The site on this target is a chemical patchwork. Greasy side chains lie beside acids and bases on neighbouring helices, with small residues and exposed backbone close by. A binder has to bury the greasy parts, answer each charge with its opposite, and avoid crowding the places where there is little room. Each variant below asks how one or more replacements alter that balance.

The target is ribonuclease VapC from Hyphomicrobiales; VapC proteins are best known as the toxin halves of toxin-antitoxin pairs. The binder is an antibody Fv with a heavy chain (HC) and a light chain (LC). No measured affinities support anything said here about binding: structures and outcomes alike are computed.

Target sequence: MTVVDASVAIKWFVEEPNSDAAREVLLTGGFLSAPMHVMAEVARGLLRRRRAGDLSSEDAKTVLARLPAMVALAPMQDPAPLAFDIADRAHVTIYDAFYVALADRQDDVLITADRRLCEGIAATPWEGRIQHLLERASPRGSIQDK
Starting binder, HC and LC: VH: QVQLVQSGAEVKKPGSSVKVSCKASGGSFKNLLISWVRQAPGQGLEWMGWILPSYGTANYAQKFQGRVIITADESSNTAYMELNSLKSEDTAVYYCAKYRFEYRGGVIIDFDFALDIWGQGTMVTVSS VL: DIVLTQTPLSLPVSLGDQASISCRSSQSLVENNGLTYLHWYLQKPGQSPKLLIYKISDRASGVPDRFSGSGSGTDFTLKISRVEAEDLGVYFCSQSDRSARTTFGAGTKLELK

Residues are numbered sequentially along each chain as shown. On the target, Glu15, Asp20 and Glu24 supply negative charge, Arg23 and Arg66 positive charge, and Trp12, Phe13, Leu26, Leu27 and Met70 greasy surface. In the starting model, HC loops cover most of this, while the LC reaches the stretch around target Ala69 and Met70.

Variant 1: HC Gly56

I would appreciate it if you could let me know whether the HC p.Gly56Ala substitution, in the second HC loop, tends to improve or spoil binding to the target.

Prediction: It tends to spoil it, by a wide margin, so the starting design stays the best design so far. Gly56 only grazes target Pro139, and with Ala56 the model no longer settles on a trustworthy pose. So slight a contact doesn't explain so large a drop; perhaps the loop has little room for even a small side chain.

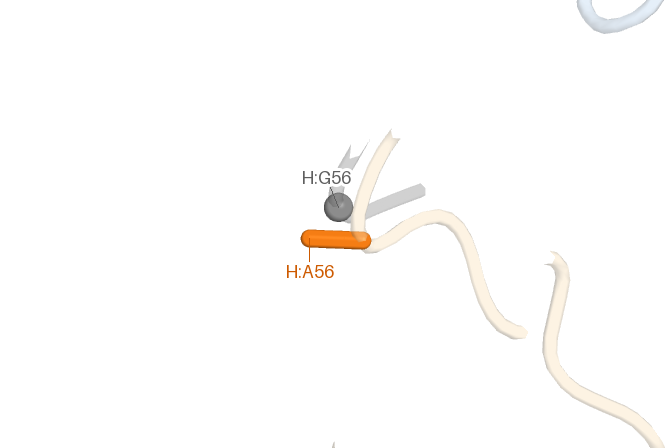
Close-up of HC p.Gly56Ala, with the old side chain gray, the new one orange and the target's residues in blue whenever any are close enough to be drawn, which none are here. Dashes in these pictures mark polar contacts in a single prediction; the text counts only contacts that most of the models share.

Variant 2: HC Asn31

Does HC p.Asn31Tyr, in the first HC loop, help or hurt?

Prediction: Hurts, plainly, and the replacement is not kept. Asn31 hydrogen-bonds to target Glu15 and Arg23, a compact polar side chain serving two charged neighbours. The model cannot place the Tyr31 version reliably. A likely reason is that the bulkier aromatic ring cannot take over both polar contacts.

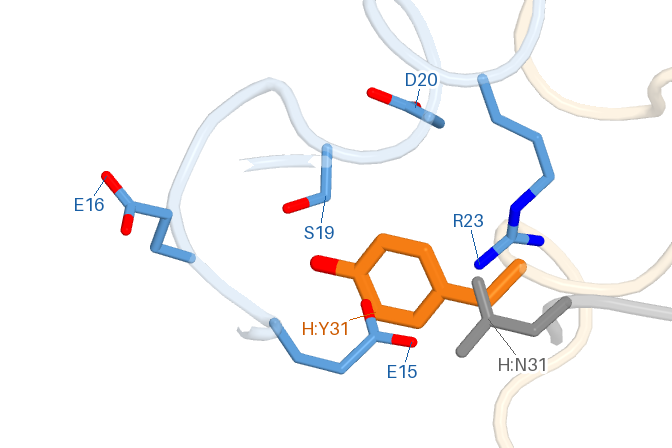
Close-up of HC p.Asn31Tyr near target residues Glu15, Glu16, Ser19, Asp20 and Arg23.

Variant 3: LC Arg98

After LC p.Arg98Leu, in the third LC loop, how well does this binder bind?

Prediction: Probably less well than before, by a plain margin; Arg98 stays. Its side chain hydrogen-bonds to the backbone of target Met70. Leucine's side chain cannot form hydrogen bonds, so losing that link probably contributes. The modelled pose is too uncertain to show what Leu98 does instead.

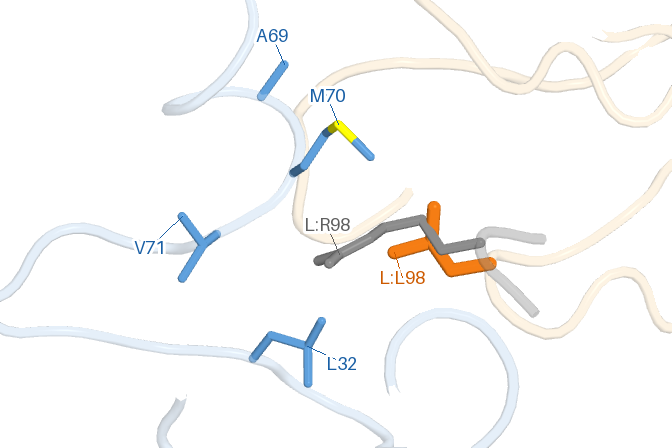
Close-up of LC p.Arg98Leu near target residues Leu32, Ala69, Met70 and Val71.

Variant 4: HC Gly56, Ala58 and Ile108

Do HC p.Gly56Tyr, p.Ala58Ser and p.Ile108Val together compromise recognition of the target?

Prediction: Yes, recognition is heavily compromised, and none of the three is carried forward. Before the change, Gly56 grazes target Pro139, Ala58 grazes Gly141 and Ser142, and Ile108 shares a backbone-to-backbone hydrogen bond with Phe13. Afterwards there is no dependable pose to compare. Bulk at position 56 may matter, since Ala56 also fares badly, but this variant cannot separate the three effects.

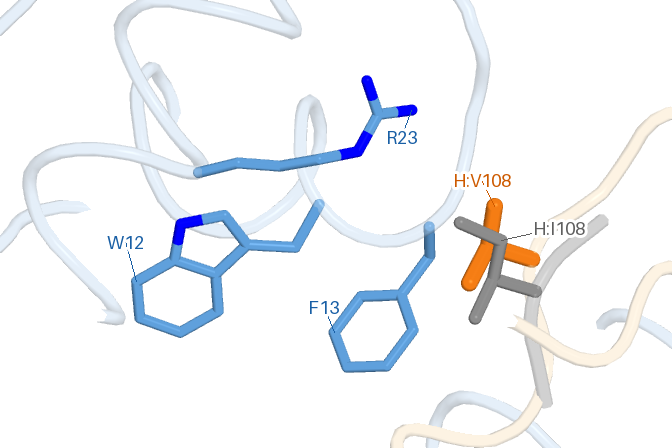
Close-up of HC p.Ile108Val, one of three replacements in this variant, near target residues Trp12, Phe13 and Arg23.

Variant 5: HC Leu52

I would appreciate it if you could let me know whether HC p.Leu52Glu, in the second HC loop, tends to improve or spoil binding to the target.

Prediction: It tends to spoil it, and severely; Leu52 remains. This leucine lies against target Glu24. Glutamate would bring a second negative charge to the same spot, so repulsion between like charges is the probable reason. The model finds no reliable arrangement for the altered binder.

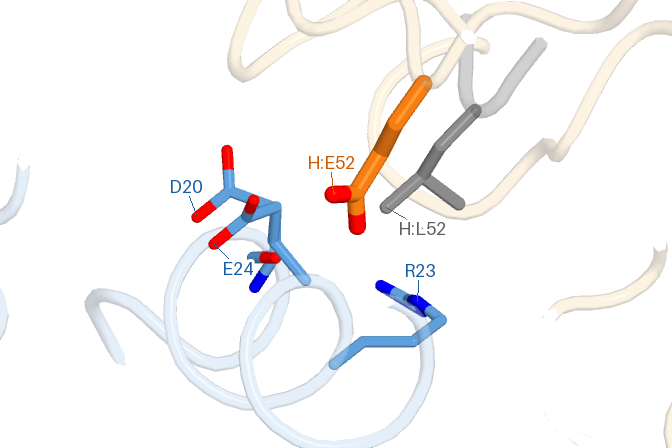
Close-up of HC p.Leu52Glu near target residues Asp20, Arg23 and Glu24.

Variant 6: HC Phe113

Does HC p.Phe113Leu, in the third HC loop, help or hurt?

Prediction: Hurts, by a large margin, so Phe113 is retained. Its ring rests against target Leu27, a greasy pairing. Leucine is also greasy but smaller and not aromatic, so it may fill the space less well. With the new pose unreliable, that remains an inference.

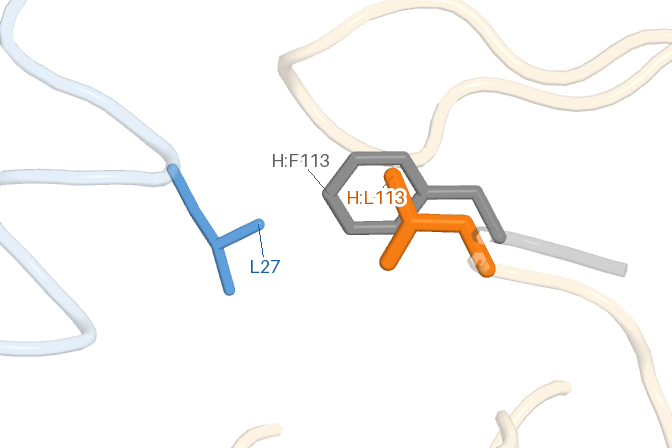
Close-up of HC p.Phe113Leu near target residue Leu27.

Variant 7: HC Gly56 again

After HC p.Gly56Ser, how well does this binder bind?

Prediction: Probably much less well than before, and glycine stays. Its only contact is the same light touch on target Pro139, and the Ser56 model has no pose worth reading. Serine is small and polar where alanine is small and greasy, yet both do badly. That suggests the trouble lies in having a side chain here at all, whatever its polarity.

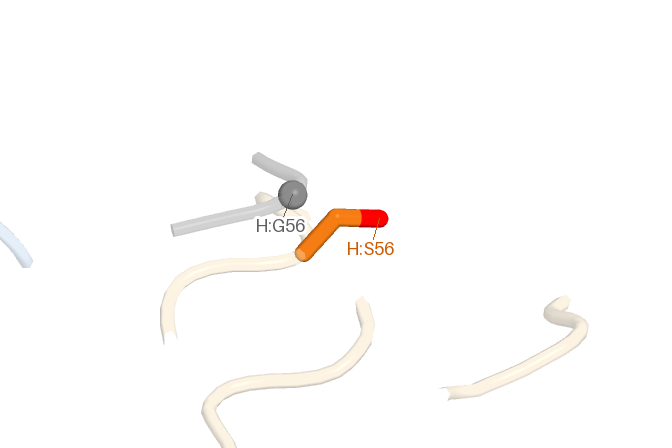
Close-up of HC p.Gly56Ser, where no target residue is close enough to be drawn.

Variant 8: HC Ser54

Does HC p.Ser54Thr, in the second HC loop, compromise recognition of the target?

Prediction: Yes, recognition is plainly compromised, and Ser54 is kept. It makes only a glancing contact with target Asp20. Threonine keeps the hydroxyl and adds a methyl group, so the added bulk may be unwelcome. The contacts themselves explain little, because the new pose is not dependable.

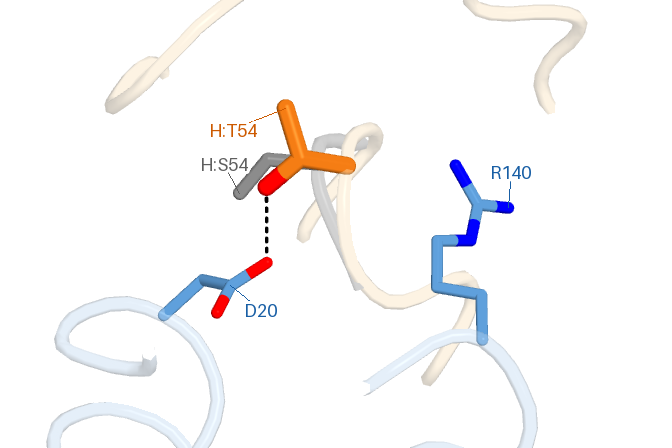
Close-up of HC p.Ser54Thr near target residues Asp20 and Arg140.

Variant 9: HC Tyr55

I would appreciate it if you could let me know whether HC p.Tyr55Lys, in the second HC loop, tends to improve or spoil binding to the target.

Prediction: It tends to improve it, by a plain margin, and Lys55 joins the best design so far. Tyr55 lies against target Asp20, Ala21, Glu24 and Ser138; Lys55 keeps all but Ser138. Elsewhere, Lys30 loses its salt bridge with Glu15, and Asn31 its hydrogen bond to the same residue. The likely compensation is a positive charge placed close to two acids.

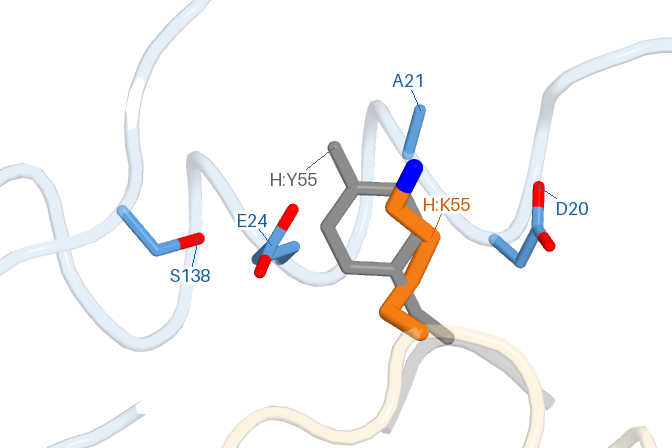
Close-up of HC p.Tyr55Lys near target residues Asp20, Ala21, Glu24 and Ser138.

Variant 10: HC Lys55 and Phe111, LC Asn33

Do HC p.Lys55Tyr, HC p.Phe111Asp and LC p.Asn33Phe together help or hurt?

Prediction: Hurt, by a wide margin, and all three are dropped. Lys55 sits by target Asp20, Ala21 and Glu24; Phe111 covers Arg23, Leu26 and Met70; LC Asn33 rests on Ala69. The new model offers no trustworthy pose. Putting a charged aspartate against greasy Leu26 and Met70 is one plausible cause, but the three effects cannot be separated.

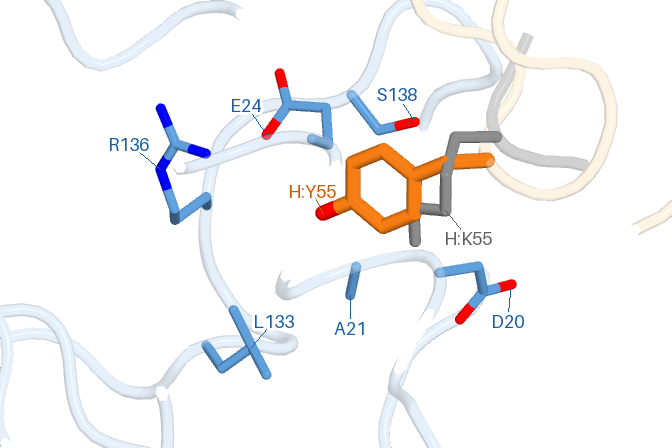
Close-up of HC p.Lys55Tyr, one of three replacements in this variant, near target residues Asp20, Ala21, Glu24, Leu133, Arg136 and Ser138.

Variant 11: HC Leu52 again

After HC p.Leu52Phe, how well does this binder bind?

Prediction: Probably less well than before, by a plain margin, so Leu52 stays for now. The contacts do not explain this. Phe52 still meets target Glu24 and adds Asp20 and Leu27, and LC Asn32 gains contact with Phe31. The one recorded loss is between Lys55 and Ala21.

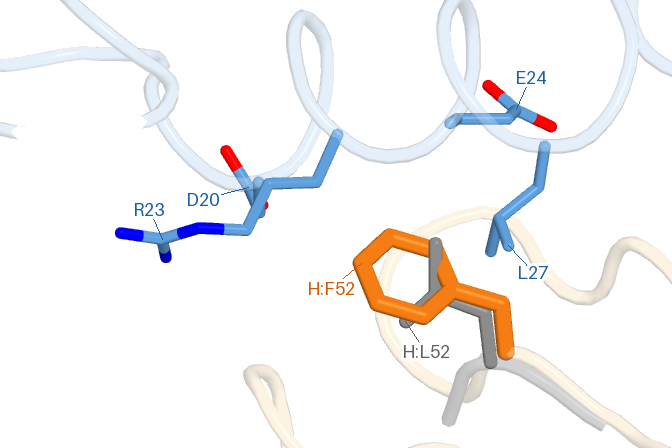
Close-up of HC p.Leu52Phe near target residues Asp20, Arg23, Glu24 and Leu27.

Variant 12: HC Phe111

Does HC p.Phe111Tyr, in the third HC loop, compromise recognition of the target?

Prediction: No, recognition plainly improves, and Tyr111 enters the best design so far. The ring keeps its contacts with target Arg23, Leu26 and Met70 and adds Trp12. It also gains hydrogen bonds to Arg23 and to the backbone of Trp12. Tyrosine's hydroxyl, which phenylalanine lacks, probably accounts for the gain. Elsewhere, HC Tyr60 gains contact with Gly141, while Asn31 loses its hydrogen bond to Arg23.

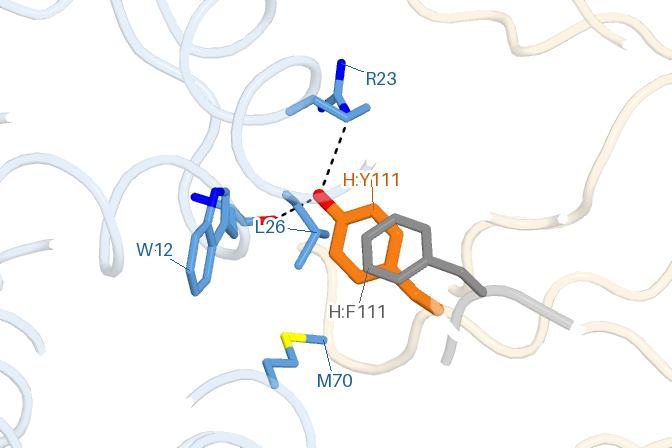
Close-up of HC p.Phe111Tyr near target residues Trp12, Arg23, Leu26 and Met70.

Variant 13: HC Lys55, Tyr103 and Ile109

I would appreciate it if you could let me know whether HC p.Lys55Tyr, p.Tyr103Thr and p.Ile109Val together tend to improve or spoil binding to the target.

Prediction: They tend to spoil it, by a large margin, and none is kept. Tyr55 touches the same target residues as Lys55: Asp20, Ala21 and Glu24. Thr103 gives up a faint contact with Glu15, while Val109 stays against Thr62 and its backbone gains a hydrogen bond to Arg66. Thr57 loses its hydrogen bond to Glu24, and Tyr60 its contact with Gly141. Losing the positive charge at 55 may contribute, but the variant does not isolate it.

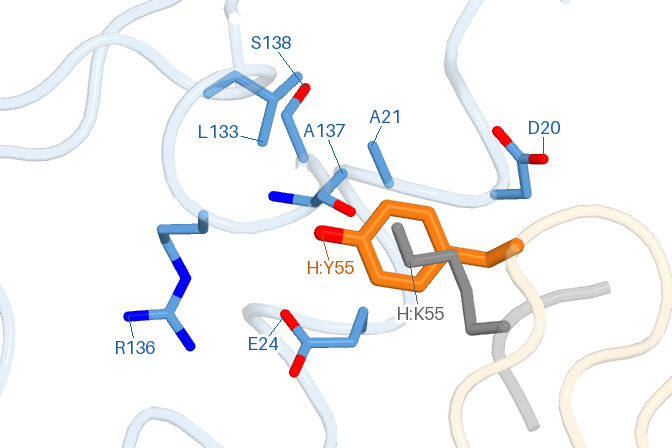
Close-up of HC p.Lys55Tyr, one of three replacements in this variant, near target residues Asp20, Ala21, Glu24, Leu133, Arg136, Ala137 and Ser138.

Variant 14: HC Lys55 again

Does HC p.Lys55Arg help or hurt?

Prediction: Helps, plainly, and Arg55 is carried forward. It keeps the contacts with target Asp20, Ala21 and Glu24 and adds a salt bridge with Glu24, a likely source of the gain. LC Arg98 also picks up hydrogen bonds to the backbone of Leu26 and Gly30, plus contact with Leu32. In exchange, Tyr60 lets go of Gly141 and LC Asn33 loosens from Ala69.

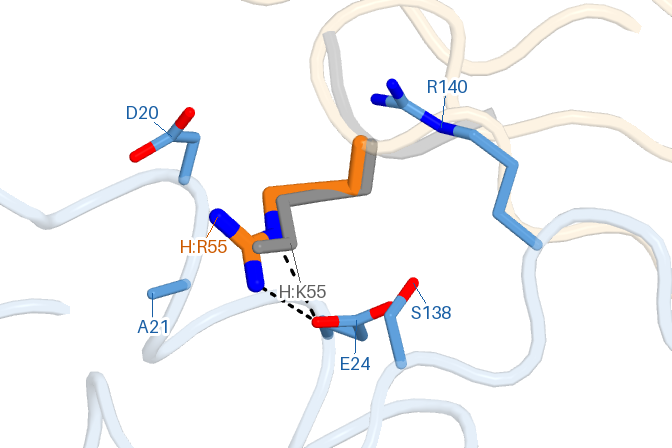
Close-up of HC p.Lys55Arg near target residues Asp20, Ala21, Glu24, Ser138 and Arg140.

Variant 15: LC Ser99

After LC p.Ser99Thr, in the third LC loop, how well does this binder bind?

Prediction: Probably about as well as before, so Ser99 stays. Its side chain hydrogen-bonds to the backbone of target Leu27. Thr99 loses that bond and only brushes Leu26 and Leu27. Since the outcome hardly moves, this one hydrogen bond may carry little weight.

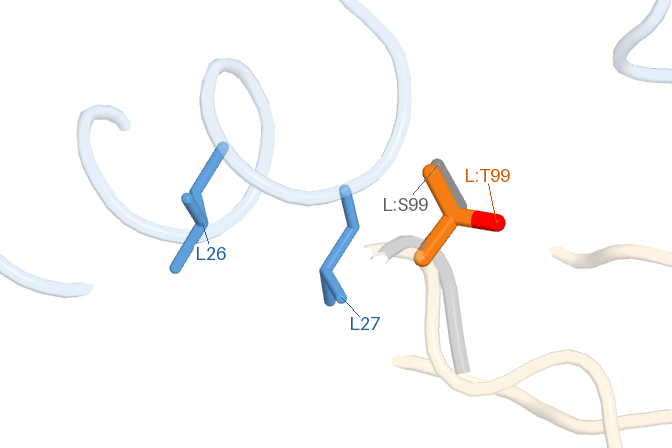
Close-up of LC p.Ser99Thr near target residues Leu26 and Leu27.

Variant 16: LC Asn33

Does LC p.Asn33Gly, in the first LC loop, compromise recognition of the target?

Prediction: No, recognition is essentially unaffected, and Asn33 is kept. It makes only light contact with target Ala69, Val71 and Ala72; Gly33 retains just the touch on Ala69. LC Arg98 loses its links to Leu26, Gly30 and Leu32, yet the outcome holds, which the contacts do not explain.

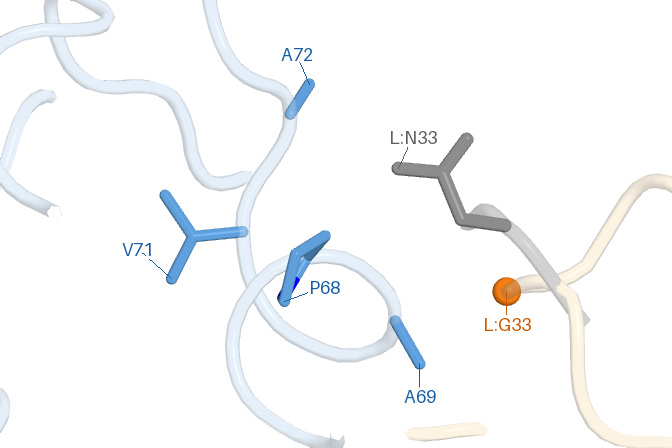
Close-up of LC p.Asn33Gly near target residues Pro68, Ala69, Val71 and Ala72.

Variant 17: HC Leu52 and Gly106, LC Asn33

I would appreciate it if you could let me know whether HC p.Leu52Phe, HC p.Gly106Lys and LC p.Asn33Val together tend to improve or spoil binding to the target.

Prediction: They tend to improve it, by a plain margin, and all three are carried forward. Phe52 trades target Glu24 for Asp20 and Leu27 while keeping Arg23. Lys106 comes lightly near Glu15, and LC Val33 settles against Ala72, a greasy match. Asn31 regains its hydrogen bond to Arg23, and LC Gly34 forms a backbone-to-backbone one with Ala69. Against that, HC Phe101 leaves Arg23, and LC Arg98 loses Leu32 and the backbone of Leu26. Phe52 alone looked worse in an earlier background, so the credit cannot be assigned.

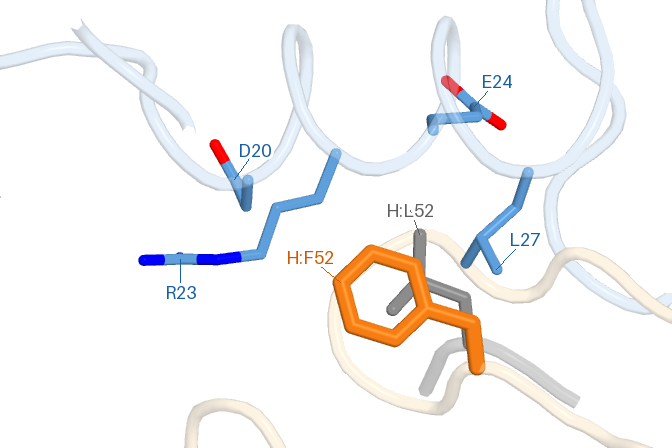
Close-up of HC p.Leu52Phe, one of three replacements in this variant, near target residues Asp20, Arg23, Glu24 and Leu27.

The overall best

The last variant is the overall best, predicted to bind far better than the starting design. It carries HC Phe52, Arg55, Lys106 and Tyr111, and LC Val33.

Final binder, HC and LC: VH: QVQLVQSGAEVKKPGSSVKVSCKASGGSFKNLLISWVRQAPGQGLEWMGWIFPSRGTANYAQKFQGRVIITADESSNTAYMELNSLKSEDTAVYYCAKYRFEYRGKVIIDYDFALDIWGQGTMVTVSS VL: DIVLTQTPLSLPVSLGDQASISCRSSQSLVENVGLTYLHWYLQKPGQSPKLLIYKISDRASGVPDRFSGSGSGTDFTLKISRVEAEDLGVYFCSQSDRSARTTFGAGTKLELK

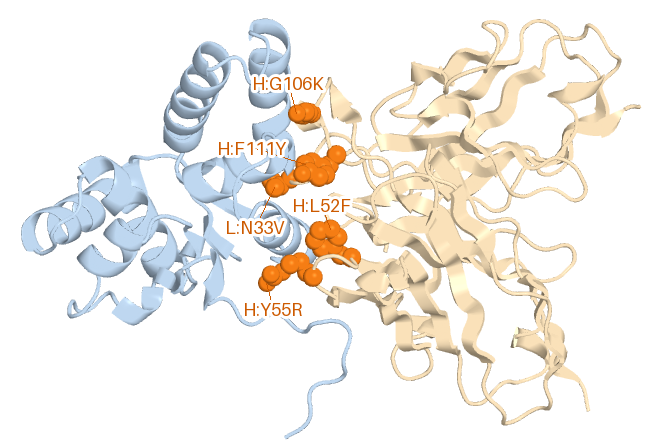
The whole final complex, with the target pale blue, the binder pale orange and the side chains that differ from the start shown as orange spheres.

What this target wants from a binder

The predictions favor a positive charge at HC 55, facing target Asp20 and Glu24. Lysine improves on tyrosine, and arginine on lysine. Both returns to tyrosine coincide with large losses, though other replacements came along each time.

At HC 111 they favor an aromatic ring with a hydroxyl, which can cover Leu26 and Met70 while hydrogen-bonding to Arg23 and the backbone of Trp12. Aspartate there appears only in a failed combination. At HC 113, phenylalanine against Leu27 is preferred to leucine.

HC 31 suits a compact polar side chain, and asparagine serves Glu15 and Arg23 better than tyrosine. HC 56 is best left as glycine: alanine and serine each do badly alone, and tyrosine does so in company. HC 54 prefers serine to threonine.

HC 52 should not be acidic, so close to Glu24. Leucine or phenylalanine can serve there, but phenylalanine is favored only in the final combination.

On the light chain, Arg98 is worth keeping for its reach to the target's backbone. Positions 99 and 33 look more forgiving: threonine and glycine, respectively, change little. Valine at 33 belongs to the best design, though its own share of the gain is unknown.

In short, the predictions favor meeting the acids with positive charge, covering the greasy patch with aromatic rings, and avoiding added bulk at HC 54 and 56.